Engineer: The target is GTP-dependent dephospho-CoA kinase from a Nitrososphaerota archaeon.

Target sequence: MEVKNLPEKYRDFLKRPFGELITSSKPSLQEINSIIKDPSYLITVGDASSENISELGIKSNIQIIDLMERRNKRTFPNLTWNEKRSINNPPGTLSTESIILLRDLIKQKIDSLIIVDGEEDLLALPSILFAPINAHVLYGQPNEGLVIVSITESLKVKVYDILSEMGFDKNILKY

Starting minibinder: SLMDEHRAQFERILAAARAEAKAKGLTDAQIEEVIDYMTRAFRNLVEIHDGKISREEFEQFLVRLQAVFDEEVAAKLKANQ

This is the structural model for those sequences.
Amino acid sequence: MEVKNLPEKYRDFLKRPFGELITSSKPSLQEINSIIKDPSYLITVGDASSENISELGIKSNIQIIDLMERRNKRTFPNLTWNEKRSINNPPGTLSTESIILLRDLIKQKIDSLIIVDGEEDLLALPSILFAPINAHVLYGQPNEGLVIVSITESLKVKVYDILSEMGFDKNILKY
Amino acid sequence: SLMDEHRAQFERILAAARAEAKAKGLTDAQIEEVIDYMTRAFRNLVEIHDGKISREEFEQFLVRLQAVFDEEVAAKLKANQ
């Protein structure tokens, strides 16, 4: 399994908002709709963000959750999905297989639940890279709230550079 | 060659972008940041295509490049407020 570490200078990258931060412990539909005015494609990264969005009745095209957190809580999340995929992504790393899976699911528009054995938070990076323009990537910021990232061309340039600096092959990063 | 043509056109676009950003009120430092993003976008295009970019691919890139410029200029202007 080919994996790459995130360089230390980017370790706080997902801890600082790429977009709008909702500081509520449990975001309301009104707070979400104030930021996502014309929803088209949604990716939720993390158990809390996926559950919160599902509980509000909002359909997420890609839902990314942590297998071990679910087993530890002894509950399966109340989520709806069309397809299910499982992937290994060791803690503190991003695997080549995770990037390829996300790229292919997004490009083929296959709505999926992705269950990650390991940690799922770095999967936000390939999610941003491959999501269509004006899509939204939602992820939880520990002790801060929910971040809503609106996908722009500039953001894809930035994320491509990060993934390239991590050492991933340019052919899998083609967006 | 076609790639020489693309590079020449890209350089002319950067020159125009500098002038437009300055006219919109960006500082010299902010202009260089916008130009850096646009340059990185072109470098990424060249890498992704192994230096063999068709006319159609370059034309599609120009649309995305305009979006990069507009997005970065807007962000810099908002930061000035």
């Amino acid at each position: 399994m080919e994996v790459k570490n995130l360089p230390e200078k980017y370790r706080d990258f997902l801890k600082r908002p790429f977009g709008e931060l909702i500081t509520s412990s449990k975001p309301s539909l009104q707070e979400i709709n104030s930021i996502i005015k014309d929803p088209s494609y949604l990716i939720t990264v993390g158990d809390a963000s996926s559950e919160n969005i599902s509980e509000l009745g909002i359909k997420s095209n890609i839902q990314i959750i942590d297998l071990m957190e679910r087993r530890n809580k002894r509950t399966f999340p109340n989520l709806t999905w069309n397809e299910k995929r499982s992937i290994n992504n060791p803690p503190g790393t991003l695997s080549t297989e995770s990037i390829i899976l996300l790229r292919d699911l997004i490009k083929q528009k296959i709505d999926s639940l992705i269950i990650v054995d390991g940690e799922e938070d770095l999967l936000a990076l390939p999610s941003i890279l491959f999501a269509p323009i004006n899509a939204h990537v939602l992820y939880g910021q520990p002790n801060e709230g929910l971040v809503i990232v609106s996908i722009t061309e500039s953001l894809k340039v930035k994320v491509y550079d990060i993934l390239s600096e991590m050492g991933f092959d340019k052919n899998i990063l083609k967006y | 060659s076609l790639m020489d043509e693309h590079r020449a056109q890209f350089e002319r676009i950067l020159a125009a972008a500098r002038a437009e950003a300055k006219a919109k009120g960006l500082t010299d430092a902010q202009i260089e940041e916008v130009i850096d993003y646009m340059t990185r976008a072109f470098r990424n295009l060249v890498e992704i295509h192994d230096g063999k970019i068709s006319r159609e691919e370059f034309e599609q890139f120009l649309v995305r490049l305009q979006a990069v410029f507009d997005e970065e200029v807007a962000a810099k202007l908002k930061a000035n407020q």

Analyst: All structures here, and all verdicts on whether binding strengthens, weakens or holds, are computed rather than measured.

Engineer: What happens to affinity when I48→A + E71→V is introduced into the binder?

Analyst: Predicted affinity falls sharply, and no reliable bound structure emerges. I48, in helix 2, rests against the target's Y160, K174 and Y175. E71, in helix 3, hydrogen-bonds to the target's S154 side chain and the backbone of E153 and S154. Alanine offers less nonpolar surface and valine cannot form those bonds, so either could be responsible.

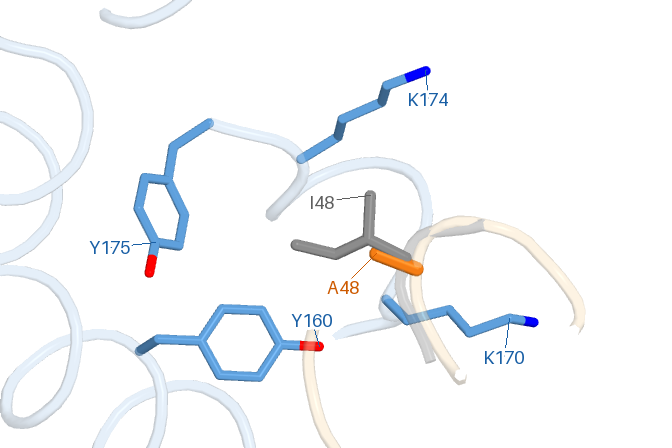
I48→A overlaid on the parent pose near target Y160, K174 and Y175, with the old side chain gray, the new one orange and target residues blue. These views use one predicted model apiece and draw its polar contacts as dashes; some don't hold up in repeat predictions, and the text doesn't count them.

Engineer: Does Y37→F + E71→D impair binding?

Analyst: Yes, predicted binding is plainly impaired. In helix 2, F37 keeps tyrosine's contacts with target V157 and K158. D71 still touches target S154 but loses glutamate's hydrogen bonds, despite having the same charge. Its shorter reach is the likelier problem, and a new salt bridge from binder R64 to target E153 apparently cannot compensate.

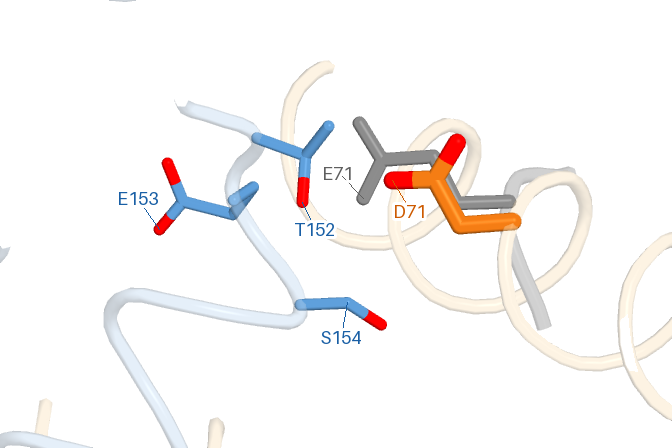
E71→D beside target T152, E153 and S154.

Engineer: Evaluate the effect of Q9→E + E47→D on affinity.

Analyst: There is no discernible predicted effect, so the parent sequence stays. Position 9, in helix 1, makes no lasting target contact. In helix 2, D47 preserves glutamate's hydrogen bond to target Y160 and also touches K170, suggesting that a shorter acid is enough here.

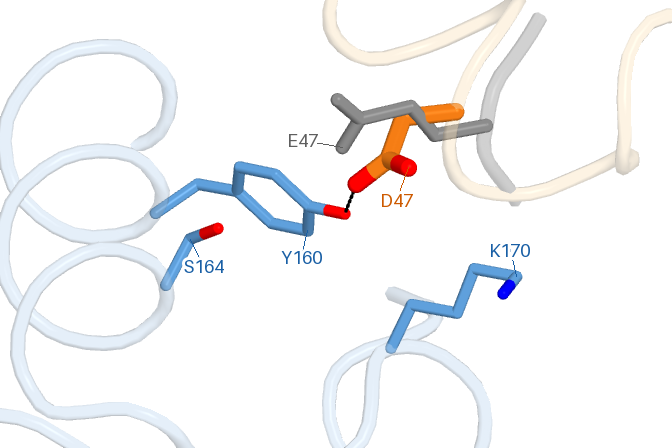
E47→D near target Y160, S164 and K170.

Engineer: What happens with D50→W + A67→K?

Analyst: Predicted affinity drops steeply, leaving no trustworthy pose. The binder's loop residue D50 forms a salt bridge with target K170, which tryptophan cannot do. A67, in helix 3, sits against target E153, where lysine has a complementary charge but may be too bulky. This design cannot separate the two effects.

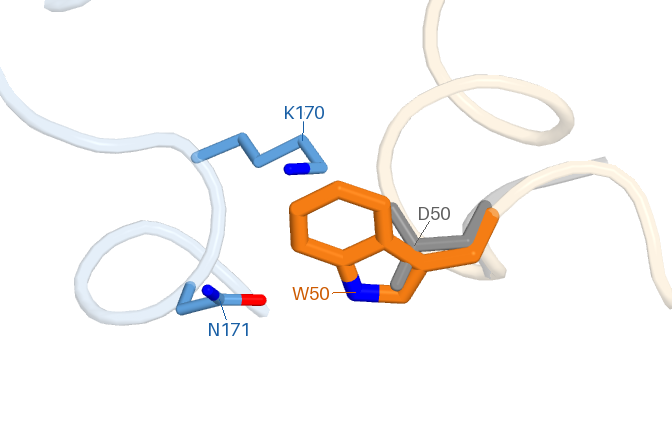
D50→W overlaid on the parent pose near target K170 and N171.

Engineer: Does K52→Q + Q60→E + F69→Y impair binding?

Analyst: No, it improves predicted binding, and this design becomes the parent sequence. Loop position 52 and helix 3 positions 60 and 69 have no persistent target contact before or after, so the contacts do not explain the gain.

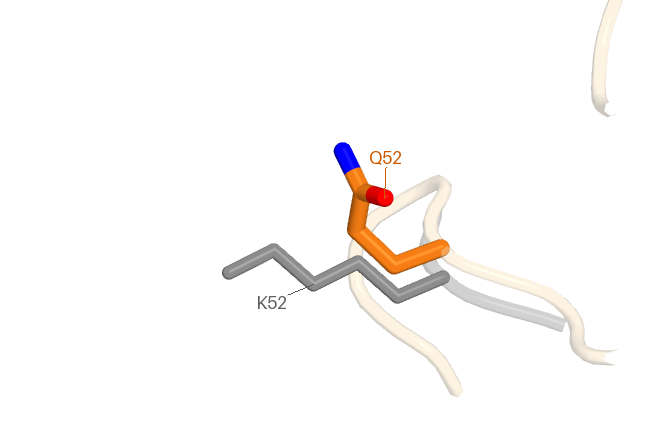
K52→Q, with no target residue near enough to draw.

Engineer: Evaluate the effect of R64→Q + E72→A.

Analyst: Predicted affinity decreases greatly, and the binder has no convincing placement. Both positions are in helix 3: R64 lies against target E153, and E72 hydrogen-bonds to target S154. Glutamine removes a positive charge beside an acid, while alanine removes a hydrogen-bond acceptor. Either loss may matter.

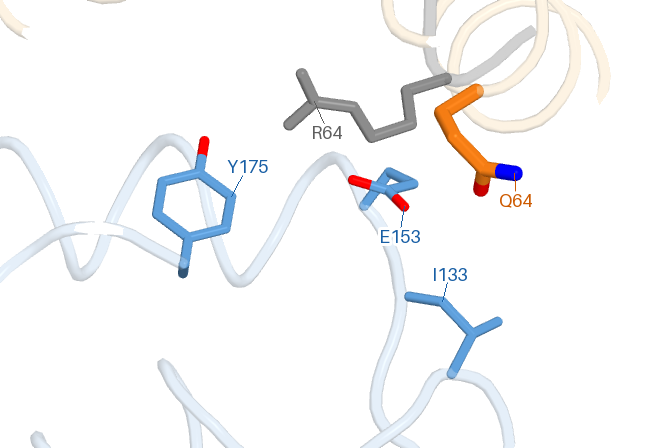
R64→Q overlaid on the parent pose near target I133, E153 and Y175.

Engineer: What happens to affinity with E47→R + I48→H + E71→V?

Analyst: It is predicted to fall sharply, with no dependable complex to inspect. The parent's E47 bonds to target Y160 and touches K170, which might repel arginine. Histidine makes position 48 more polar where it meets target Y160, and valine again removes the bonding group at 71. The blame cannot be assigned to any one of them.

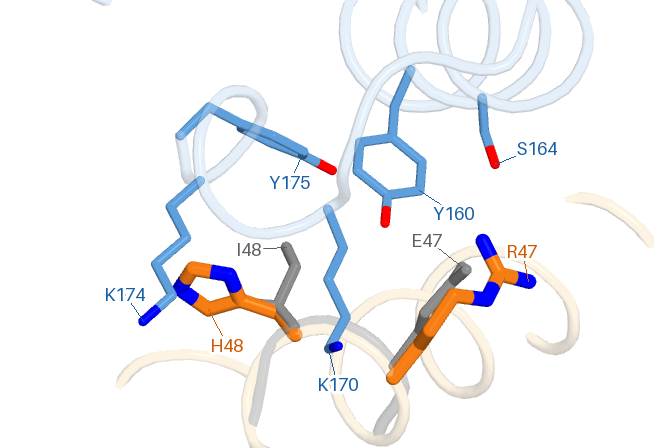
I48→H and E47→R overlaid on the parent pose near target Y160, K170, K174 and Y175.

Engineer: Does R40→S + N44→Q impair binding?

Analyst: No, predicted binding improves, and both helix 2 replacements enter the parent sequence. S40 gives up arginine's salt bridge and only grazes target V157 and D161. Q44 keeps asparagine's contact with target Y160 and hydrogen bond to D161, while also resting on V157 and bonding to its backbone. Glutamine's extra reach plausibly outweighs the lost bridge, although neither replacement is tested alone.

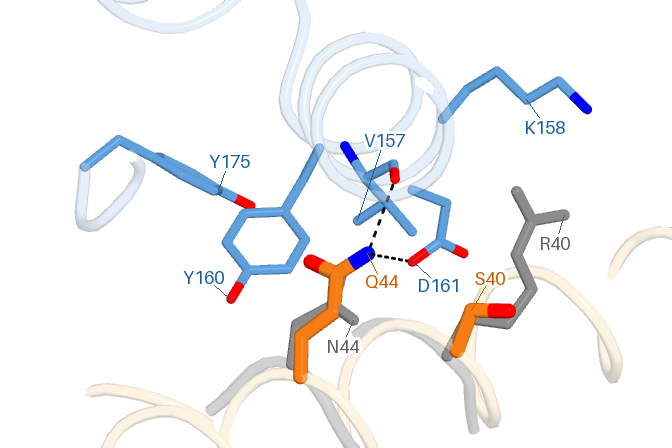
N44→Q and R40→S beside target V157, Y160 and D161.

Engineer: Evaluate the effect of A41→Q + E71→R.

Analyst: Predicted affinity decreases heavily, and the pose becomes uncertain. A41, in helix 2, only brushes target V157. Arginine at 71 is the stronger suspect, since it puts a hydrogen-bond donor where glutamate accepts bonds from the target backbone, but Q41 may contribute.

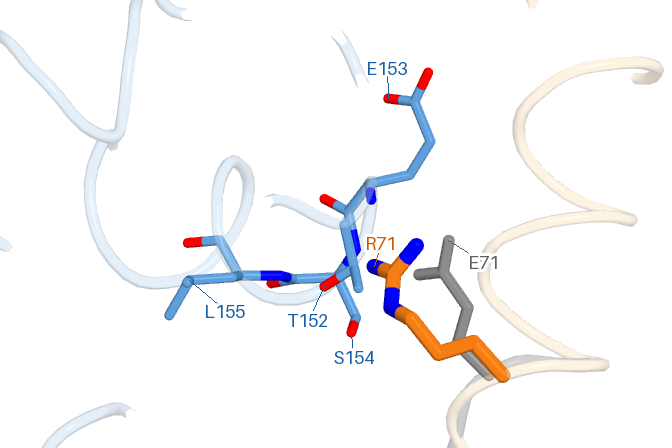
E71→R overlaid on the parent pose near target T152, E153 and S154.

Engineer: What happens with R64→N + E72→L?

Analyst: Predicted affinity plunges, with no credible bound arrangement. Asparagine is shorter than arginine and offers target E153 no charge. Leucine restores bulk that alanine lacked at 72 but cannot hydrogen-bond to target S154. These positions again change together, so their separate importance remains open.

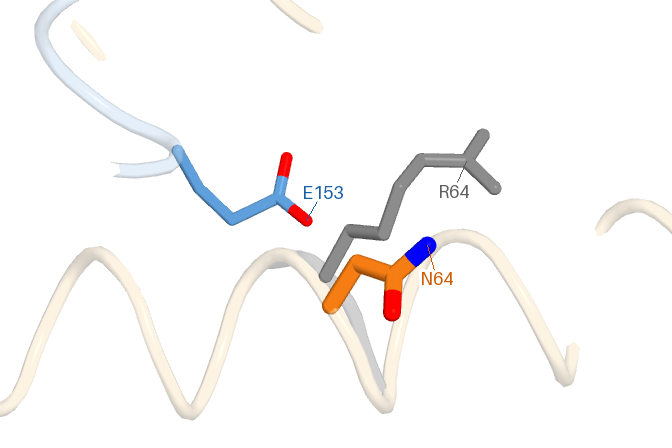
R64→N overlaid on the parent pose beside target E153.

Engineer: Does Y37→Q + A67→R + E72→M impair binding?

Analyst: Yes, predicted binding is severely impaired, and the binder shifts. Y37 lies on target S154 and V157, whereas Q37 merely skims W81 and N82. Positions 67 and 72 lose their hold on target E153 and S154. Lost packing, crowding and a missing hydrogen bond could all contribute.

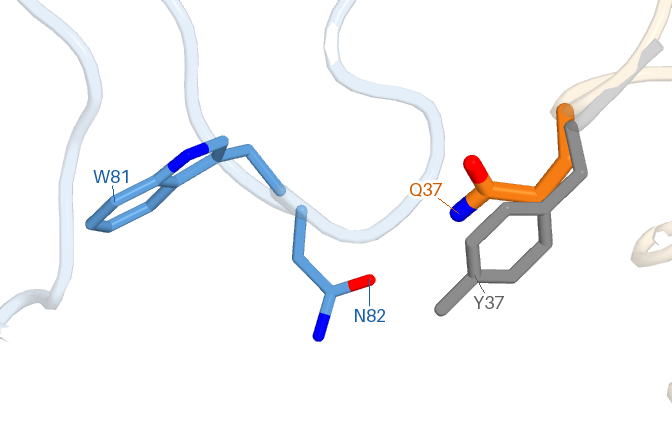
Y37→Q near target W81 and N82, with the old binder overlaid on the new pose.

Engineer: Evaluate the effect of Y37→L + Q44→L.

Analyst: Predicted affinity plainly decreases. L37 keeps the contacts with target S154 and V157 and adds K158, which also forms a salt bridge with binder E72. L44 still touches target Y160 but loses the V157 contact and the hydrogen bonds to V157 and D161. That suggests position 44 needs its polar tip.

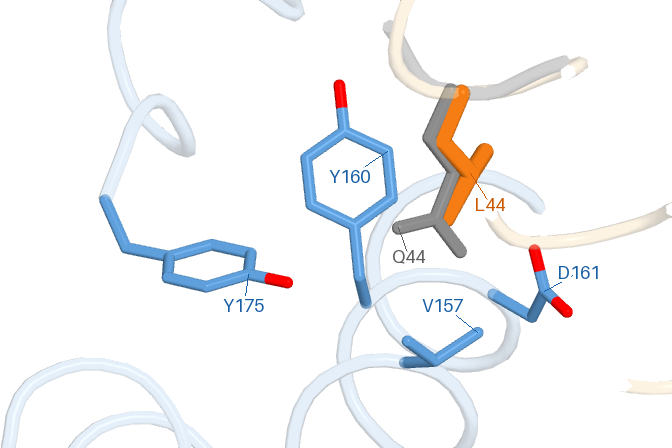
Q44→L beside target V157, Y160 and D161.

Engineer: What happens to affinity with Q44→V + I48→Y?

Analyst: It falls sharply in the prediction. V44 retains only target Y160, losing glutamine's hydrogen bonds. Y48 still touches target K174 but loses Y160, so the larger ring apparently fits less well than isoleucine. Binder Y37 and A67 also lose contact with target V157 and E153, respectively.

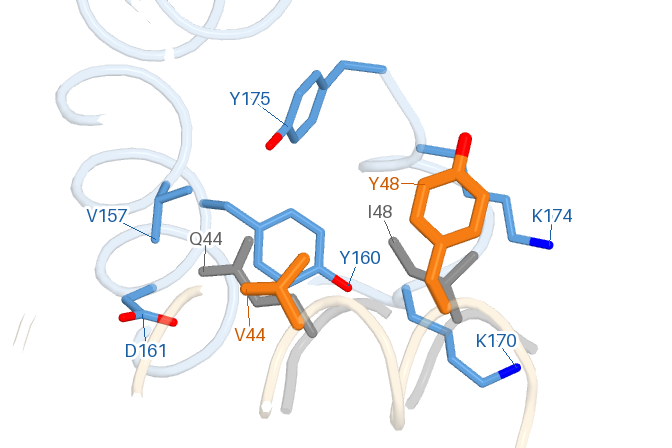
Q44→V and I48→Y near target V157, Y160, D161 and K174.

Engineer: Does Y37→L + S54→T impair binding?

Analyst: No, predicted binding improves, making this the parent sequence. L37 again adds target K158 to its S154 and V157 contacts. Binder E72 gains its salt bridge to K158, and binder V68 a backbone hydrogen bond to S154. Loop position 54 has no lasting target contact either way, so leucine is the likelier contributor. This also points to Q44→L as the liability in the earlier pairing with L37.

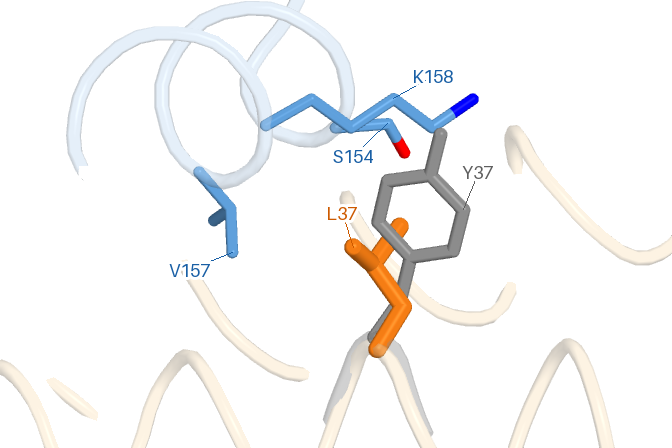
Y37→L beside target S154, V157 and K158.

Engineer: Evaluate the effect of Q9→V + A41→F + E57→D.

Analyst: Predicted affinity is essentially unchanged, and the parent sequence stays. Position 9 and helix 3 position 57 remain out of steady contact. F41 touches target V157 as alanine does, so there seems to be room for a ring. Binder Q44 and R64 gain contacts with target Y175, and R64 a salt bridge to E153, without evident benefit.

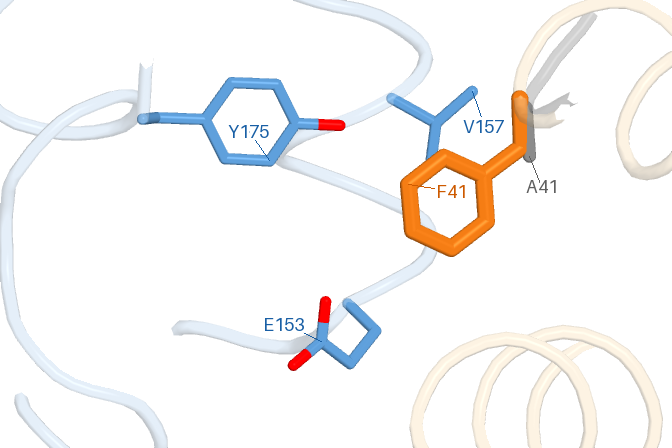
A41→F near target E153, V157 and Y175.

Engineer: Which design is best overall?

Analyst: The one carrying Y37→L + R40→S + N44→Q + K52→Q + S54→T + Q60→E + F69→Y. It is predicted to bind far better than the start, with a confidently modelled interface.

Final sequence: SLMDEHRAQFERILAAARAEAKAKGLTDAQIEEVIDLMTSAFRQLVEIHDGQITREEFEEFLVRLQAVYDEEVAAKLKANQ

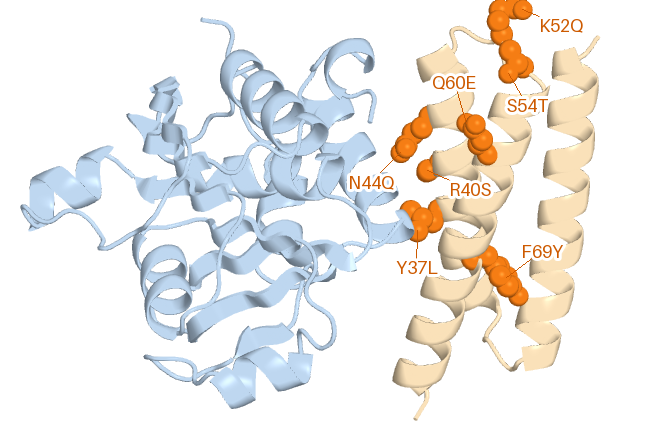
The final complex, with the target pale blue, the binder pale orange and side chains that differ from the start as orange spheres.

Engineer: What does this target want from a binder?

Analyst: The predictions favor nonpolar packing combined with polar groups of the right reach. On binder helix 2, that means leucine at 37 against target S154, V157 and K158, and isoleucine at 48 against Y160 and K174. Glutamine at 44 bonds to target V157 and D161, and D161 also engages binder S40 and R43 in the final model. Either acid suits 47 beside target Y160, and 41 accepts alanine or phenylalanine. In the loop, D50 pairs with target K170.

On helix 3, the predictions favor glutamate at 71 for the target's E153 and S154 backbone, and at 72 for S154 and K158, with binder R64, A67 and V68 lying against E153.

They disfavor nonpolar residues at 44 or 72, shortening or removing the acid at 71, long basic residues at 67, and replacing I48, D50 or R64. All of these replacements come in combinations, so each warning is an inference, best supported at 44 and 71.